Client: How does a nanobody grip a surface where polar strand residues mingle with a few greasy ones, flanked by glutamates and lysines? My target is a YbjN domain-containing protein from Cytophagales.

Target sequence: MNRKKLENIESLLQELSVELHGQYTEYSDDTVILTVPVDKDETEFQSVKGYVVDKEPGKQVVILTGTVCTLHDHPSVDYLDLLKRNYQMVYCKLTITDEDYLEVEAATYYNYATADEVEAMIKEVATRTYELKKEFK

Starting nanobody: QVQLVESGGGLVRTGGSLRLSCAASGSIDGIHLAKWYRQAPGLQREWIATIFKNGFTKYASSVEGRFTGSRENEETVYLYLNNLEPEDTAVYYCEVEFLIGDEEYWGQGTQVTVSS

Here is the predicted structure of the unmutated complex.
């Protein structure tokens, strides 16, 4: 059940949201939301969705995403430029969903990641999503 | 279609109080995040408060202790302005975000004028 998949990771994500001066919210049975500051003065915040999938037997992947925009509103977007931006990212990749949303995604095997790495993933997803949302407005 | 209505501004004397309201309609899942800003003539827009889904509110230091954010329900948030000073005179704006659609909406602003 998806609820059991989240149980251990929920505690980590909740602790990290506090350490980042953000807020943790349950969105559904299998998805949580982290809303964290993206500026030094902590006046701007970005929501990051978190969930878990089974990638291999006994190995769970934590996935953190931020939604930038629907590409339906941006018919002239330069996809080559978007691909080139992935070169500059540490944990993140730009992805396009089957519903044509541009997203920032980071993922890692939960068993292998440290709390510091997951924290860095949250920060990069939040920062990159926030910056891209402003650009694509 | 989402519609955002700001209200509650007006003219008050120094030391007075106002309640600003920001109501969103037409959304599927209600307000996820609400932010209050203000802008006085000739100045940069200033963030004042962020009201989170769980009701927690973070404030700018310039208004902490005097202003209080709250949620009435999933579609309406308030900003209570207490002990107002002339320096609080500004147009106050509400920006809301909805989780589904992940879009931001702004109102047209509501004028607050504090006289001595």
């Amino acid at each position: 059940m998806n609820r059991k998949k989240l149980e251990n990771i929920e505690s980590l994500l909740q602790e990290l949201s506090v350490e980042l001066h953000g807020q943790y919210t349950e969105y559904s049975d299998d998805t949580v939301i982290l809303t964290v500051p993206v500026d030094k003065d902590e006046t701007e915040f970005q929501s990051v969705k978190g969930y878990v999938v089974d990638k291999e037997p006994g190995k769970q992947v934590v996935i953190l995403t931020g939604t930038v925009c629907t590409l339906h509103d941006h018919p002239s977007v330069d996809y080559l430029d978007l691909l080139k931006r992935n070169y500059q990212m540490v944990y993140c990749k730009l992805t396009i969903t089957d519903e044509d949303y541009l997203e920032v995604e980071a993922a890692t095997y939960y068993n292998y990641a440290t709390a510091d790495e997951v924290e860095a993933m949250i920060k990069e997803v939040a920062t990159r999503t926030y910056e891209l949302k402003k650009e694509f407005k | 279609q989402v519609q955002l209505v700001e209200s509650g501004g007006g003219l008050v004397r120094t030391g007075g109080s106002l309640r600003l309201s920001c109501a969103a309609s037409g959304s599927i899942d209600g307000i996820h995040l609400a932010k209050w800003y203000r802008q006085a003539p000739g100045l940069q827009r200033e963030w004042i408060a962020t009201i989170f889904k769980n009701g927690f509110t973070k404030y700018a230091s310039s208004v902490e202790g005097r202003f209080t954010g709250s949620r009435e329900n999933e579609e309406t948030v308030y900003l209570y302005l207490n002990n107002l000073e002339p320096e609080d005179t500004a147009v106050y704006y509400c920006e809301v975000e909805f989780l589904i659609g992940d879009e931001e909406y702004w109102g047209q602003g509501t004028q607050v004028t504090v006289s001595s």

Consultant: It has to cover the nonpolar patches while finding partners for the polar groups it buries. Every structure and effect here is computed by a predictive model, not measured. Numbering is sequential along each chain and follows no antibody scheme.

Client: What does F52->S do? The binder's F52, in CDR2, rests against target Q23, T35 and F45.

Consultant: The modelled interaction gets weaker, and no reliable pose emerges. Serine is probably too small and polar to cover that patch. The starting design stays the running best.

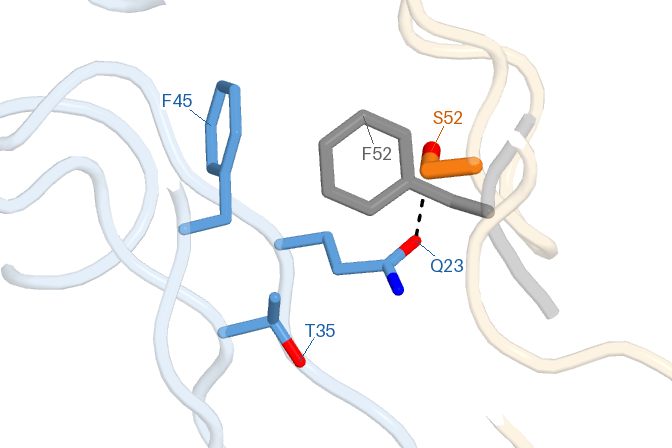
F52->S beside target Q23, T35 and F45, with the old side chain gray, the new one orange and target residues blue. In every panel, a dashed line is a polar contact in that particular model; the text goes by what most predictions agree on, which may be fewer bonds.

Client: And K58->Y/L99->Y? In CDR2, K58 forms a salt bridge with target E42 and touches F45; in CDR3, L99 meets target Y27, I33 and K49.

Consultant: The pair is predicted to be deleterious and is dropped. Its placement is uncertain, but a lost charge pair or crowding at 99 could be responsible.

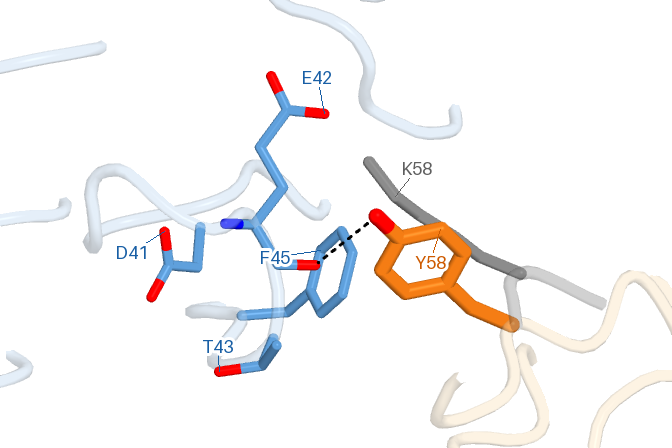
K58->Y near target E42, T43 and F45.

Client: What about F56->L/E97->R? CDR2's F56 lies against target Q23, while CDR3's E97 has no steady partner.

Consultant: This variant is expected to be a weaker binder. Without a trustworthy pose, the smaller side chain and the charge reversal both remain suspects.

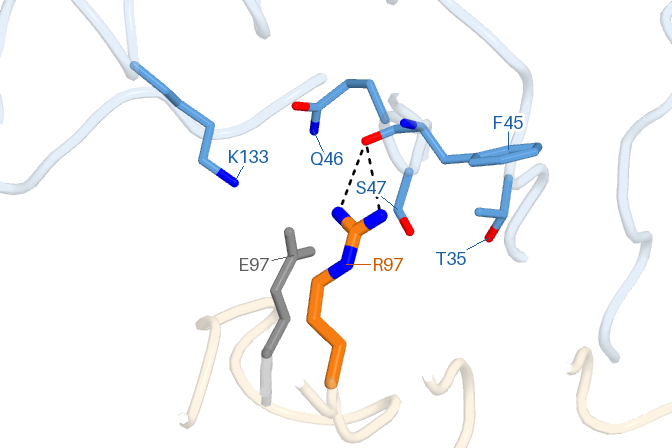
E97->R near target Q46, S47 and K133.

Client: Next is K35->F/K58->E. These CDR1 and CDR2 lysines pair with target E44 and E42, respectively.

Consultant: It is predicted to bind more weakly, with no settled geometry. Neither salt bridge can survive, and glutamate at 58 may repel target E42. The starting design still stands.

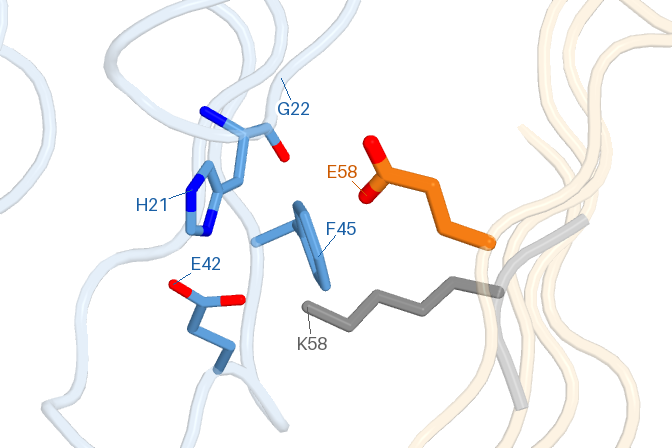
K58->E near target E42 and F45.

Client: How about D102->G? This CDR3 aspartate only grazes target K133.

Consultant: The modelled interaction gets stronger, making this the running best. The G102 backbone hydrogen-bonds to target K133, and binder E97 gains a salt bridge to the same lysine. Glycine's small size and flexibility probably let the loop settle better.

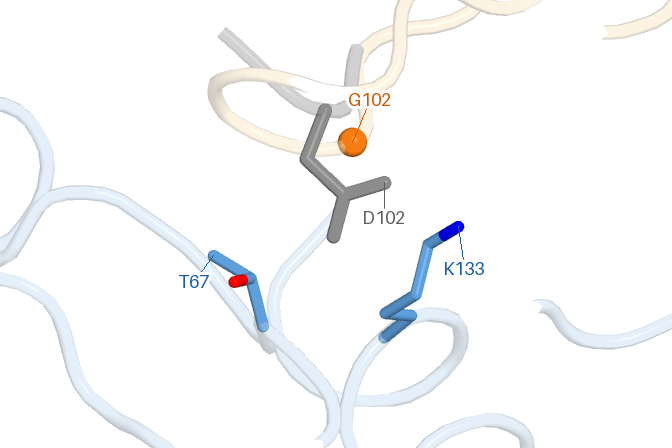
D102->G with target T67 and K133.

Client: On that background, what of L33->V/F56->L? CDR1's L33 contacts target T35, and F56 contacts target Q23.

Consultant: Predicted binding weakens, so neither is kept. The pose is unresolved, though both shorter side chains may struggle to reach the target's strands.

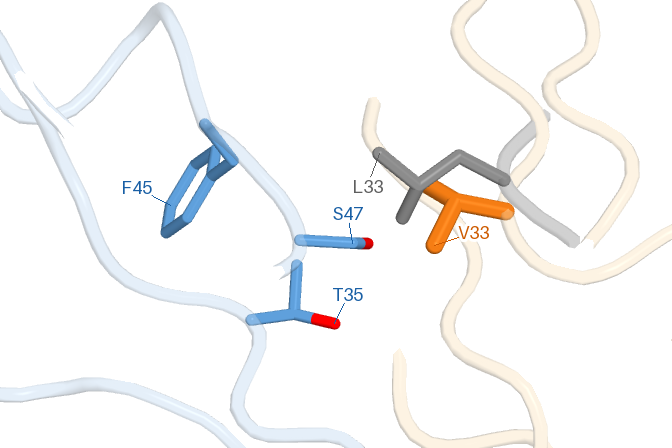
L33->V near target T35, F45 and S47.

Client: And G101->D, where CDR3 brushes target T67, V68, C69 and Y101?

Consultant: It is predicted to be neutral and is not carried forward. D101 leans on target Y101, and binder H32 gains a hydrogen bond to target T35. The cost of partly burying a charge may offset those gains.

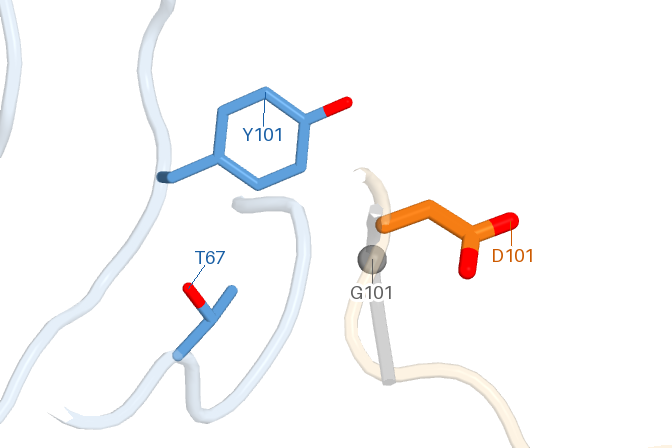
G101->D with target T67 and Y101.

Client: What happens with K35->N/F52->Y? K35 pairs with target E44, and F52 covers target Q23, T35 and F45.

Consultant: The modelled interaction gets much weaker, leaving no dependable pose. Asparagine cannot supply the positive charge, and tyrosine's hydroxyl may fit poorly, but their effects cannot be separated.

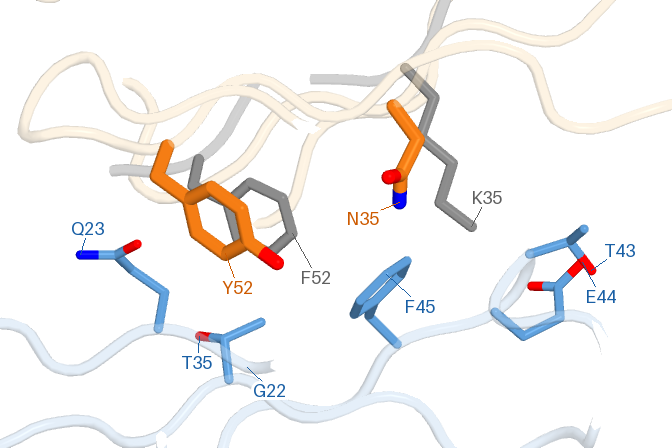
K35->N/F52->Y with target Q23, T35, E44 and F45.

Client: And L99->M? In the running best, this leucine sits against target Y27 and I33.

Consultant: Expected binding is about the same, so leucine stays. Methionine keeps both contacts and adds target S47, while binder H32 hydrogen-bonds to target T35. Either aliphatic side chain seems to suit this patch.

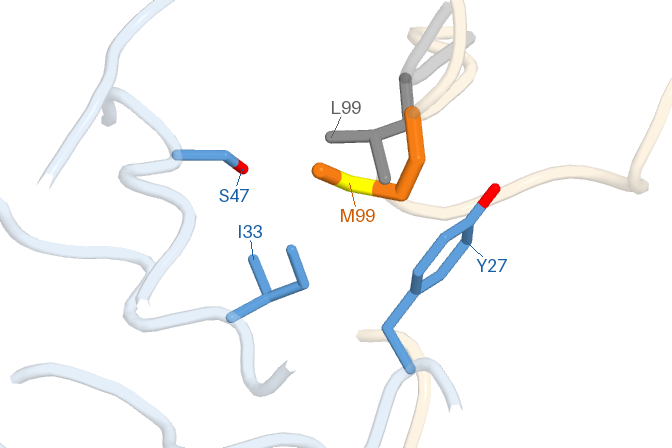
L99->M with target Y27, I33 and S47.

Client: What about L33->F/T50->S? L33 touches target T35, and CDR2's T50 just skims target T43.

Consultant: That combination is predicted to bind more weakly and is set aside. F33 contacts target F45 instead of T35, S50 has no lasting partner, and binder E97 gains a hydrogen bond to target S47. The new contacts apparently fail to replace the original fit.

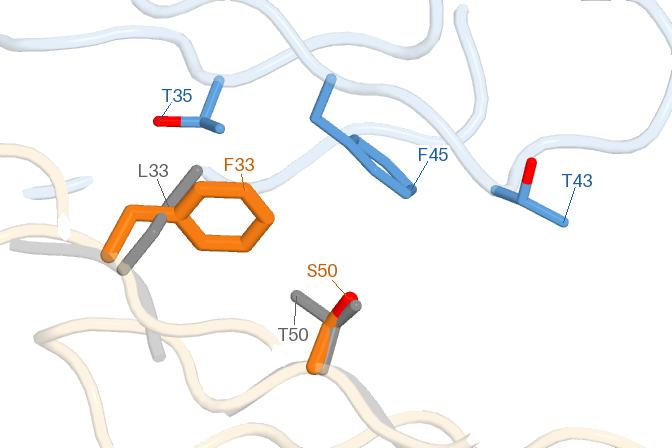
L33->F/T50->S with target T35, T43 and F45.

Client: Then H32->N/K53->H? CDR1's H32 touches target I33 and hydrogen-bonds to S47; CDR2's K53 rests on target T25.

Consultant: Together they are predicted to be beneficial, and both join the running best. N32 keeps the bond to target S47 without the I33 contact, H53 still meets target T25, and binder N54 gains a hydrogen bond to the target's Y24 backbone. CDR2 may sit better, though neither mutation can be credited alone.

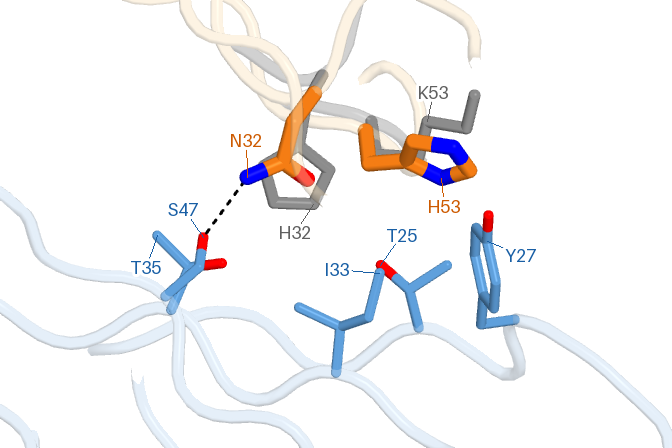
H32->N/K53->H with target T25, Y27, I33 and S47.

Client: How does L33->D/F52->N fare? Both original residues contact target T35, and F52 also reaches target Q23 and F45.

Consultant: A far weaker binder is expected, and it cannot be placed with confidence. Small polar groups probably forfeit nonpolar packing and are costly to pull out of water.

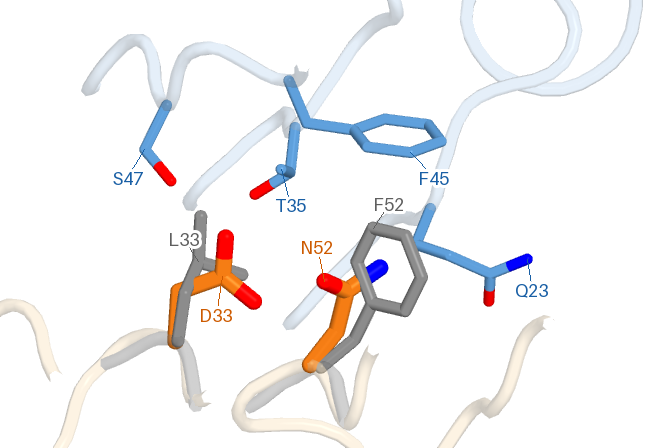
L33->D/F52->N laid onto the earlier design's pose, with target Q23, T35, F45 and S47.

Client: And F98->M/E104->D, in CDR3? F98 has no consistent target contact, while E104 lies against target K133 in a salt bridge.

Consultant: The modelled interaction is essentially unchanged, and the running best stays. D104 keeps the bridge, and M98 still lacks a partner. Elsewhere, gains such as a bridge from binder E95 to target K137 may balance losses such as N32's bond to target S47.

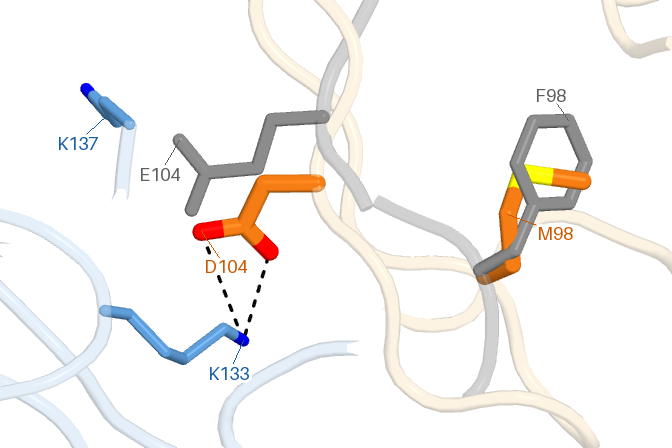
F98->M/E104->D with target K133 and K137.

Client: What does F56->M/E103->G do? F56 touches target Q23, and CDR3's E103 makes no steady contact.

Consultant: This design is predicted to bind more tightly and becomes the running best. M56 still meets target Q23, and G103 forms a backbone-to-backbone hydrogen bond with target V68. Binder L33 and T50 gain contact with target F45, and H53 with target Y27, although G102 and E104 lose their bonds to target K133, and N54 its bond to target Y24. Glycine may let CDR3 approach the strand, but its share is not isolated.

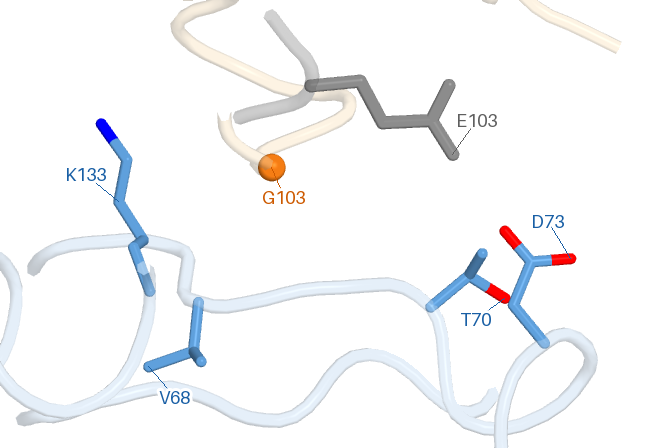
E103->G with target V68, T70 and K133.

Client: And N32->L/G102->Y? N32 hydrogen-bonds to target S47, and G102 lightly touches target T67 and V68.

Consultant: The pair is predicted to be strongly deleterious. L32 presses against target I33 and S47, and Y102 against target T67 and C69, but binder T50 loses target F45 and H53 loses target I33. Leucine's side chain cannot hydrogen-bond, and tyrosine may constrain the loop. Those costs seemingly outweigh a bridge gained between binder E104 and target K137.

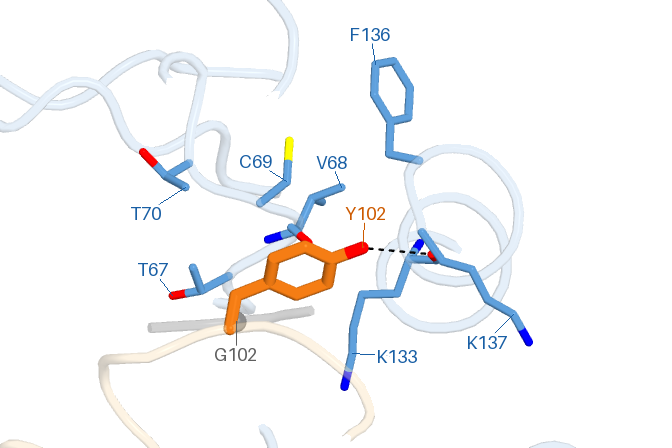
G102->Y with target T67, V68 and C69.

Client: Which design comes out best overall?

Consultant: The one carrying H32->N/K53->H/F56->M/D102->G/E103->G. It is predicted to bind far more tightly than the start, with moderate confidence in the modelled interface.

Its sequence: QVQLVESGGGLVRTGGSLRLSCAASGSIDGINLAKWYRQAPGLQREWIATIFHNGMTKYASSVEGRFTGSRENEETVYLYLNNLEPEDTAVYYCEVEFLIGGGEYWGQGTQVTVSS

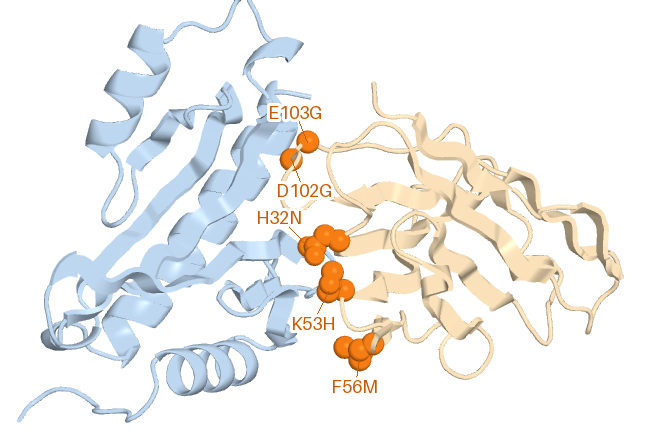
The whole final complex, with the target pale blue, the binder pale orange and side chains that differ from the start as orange spheres.

Client: So what does this target want from a binder?

Consultant: The predictions favor a nonpolar center, with binder L33 and F52 covering target T35 and F45; the case is clearest for F52, which is also changed alone. Around it, they favor lysines at 35 and 58 facing target E44 and E42, and glutamate at 97 facing target S47 and K133, though that evidence comes from paired mutations.

They also favor a hydrogen-bonding asparagine at 32 together with histidine at 53, leucine or methionine at 99, and glycines at 102 and 103, which probably free the CDR3 backbone to make its own bonds. Methionine is accommodated at 56. They disfavor making the center polar, removing those lysines, or combining a greasy 32 with a bulky 102, even when new contacts appear.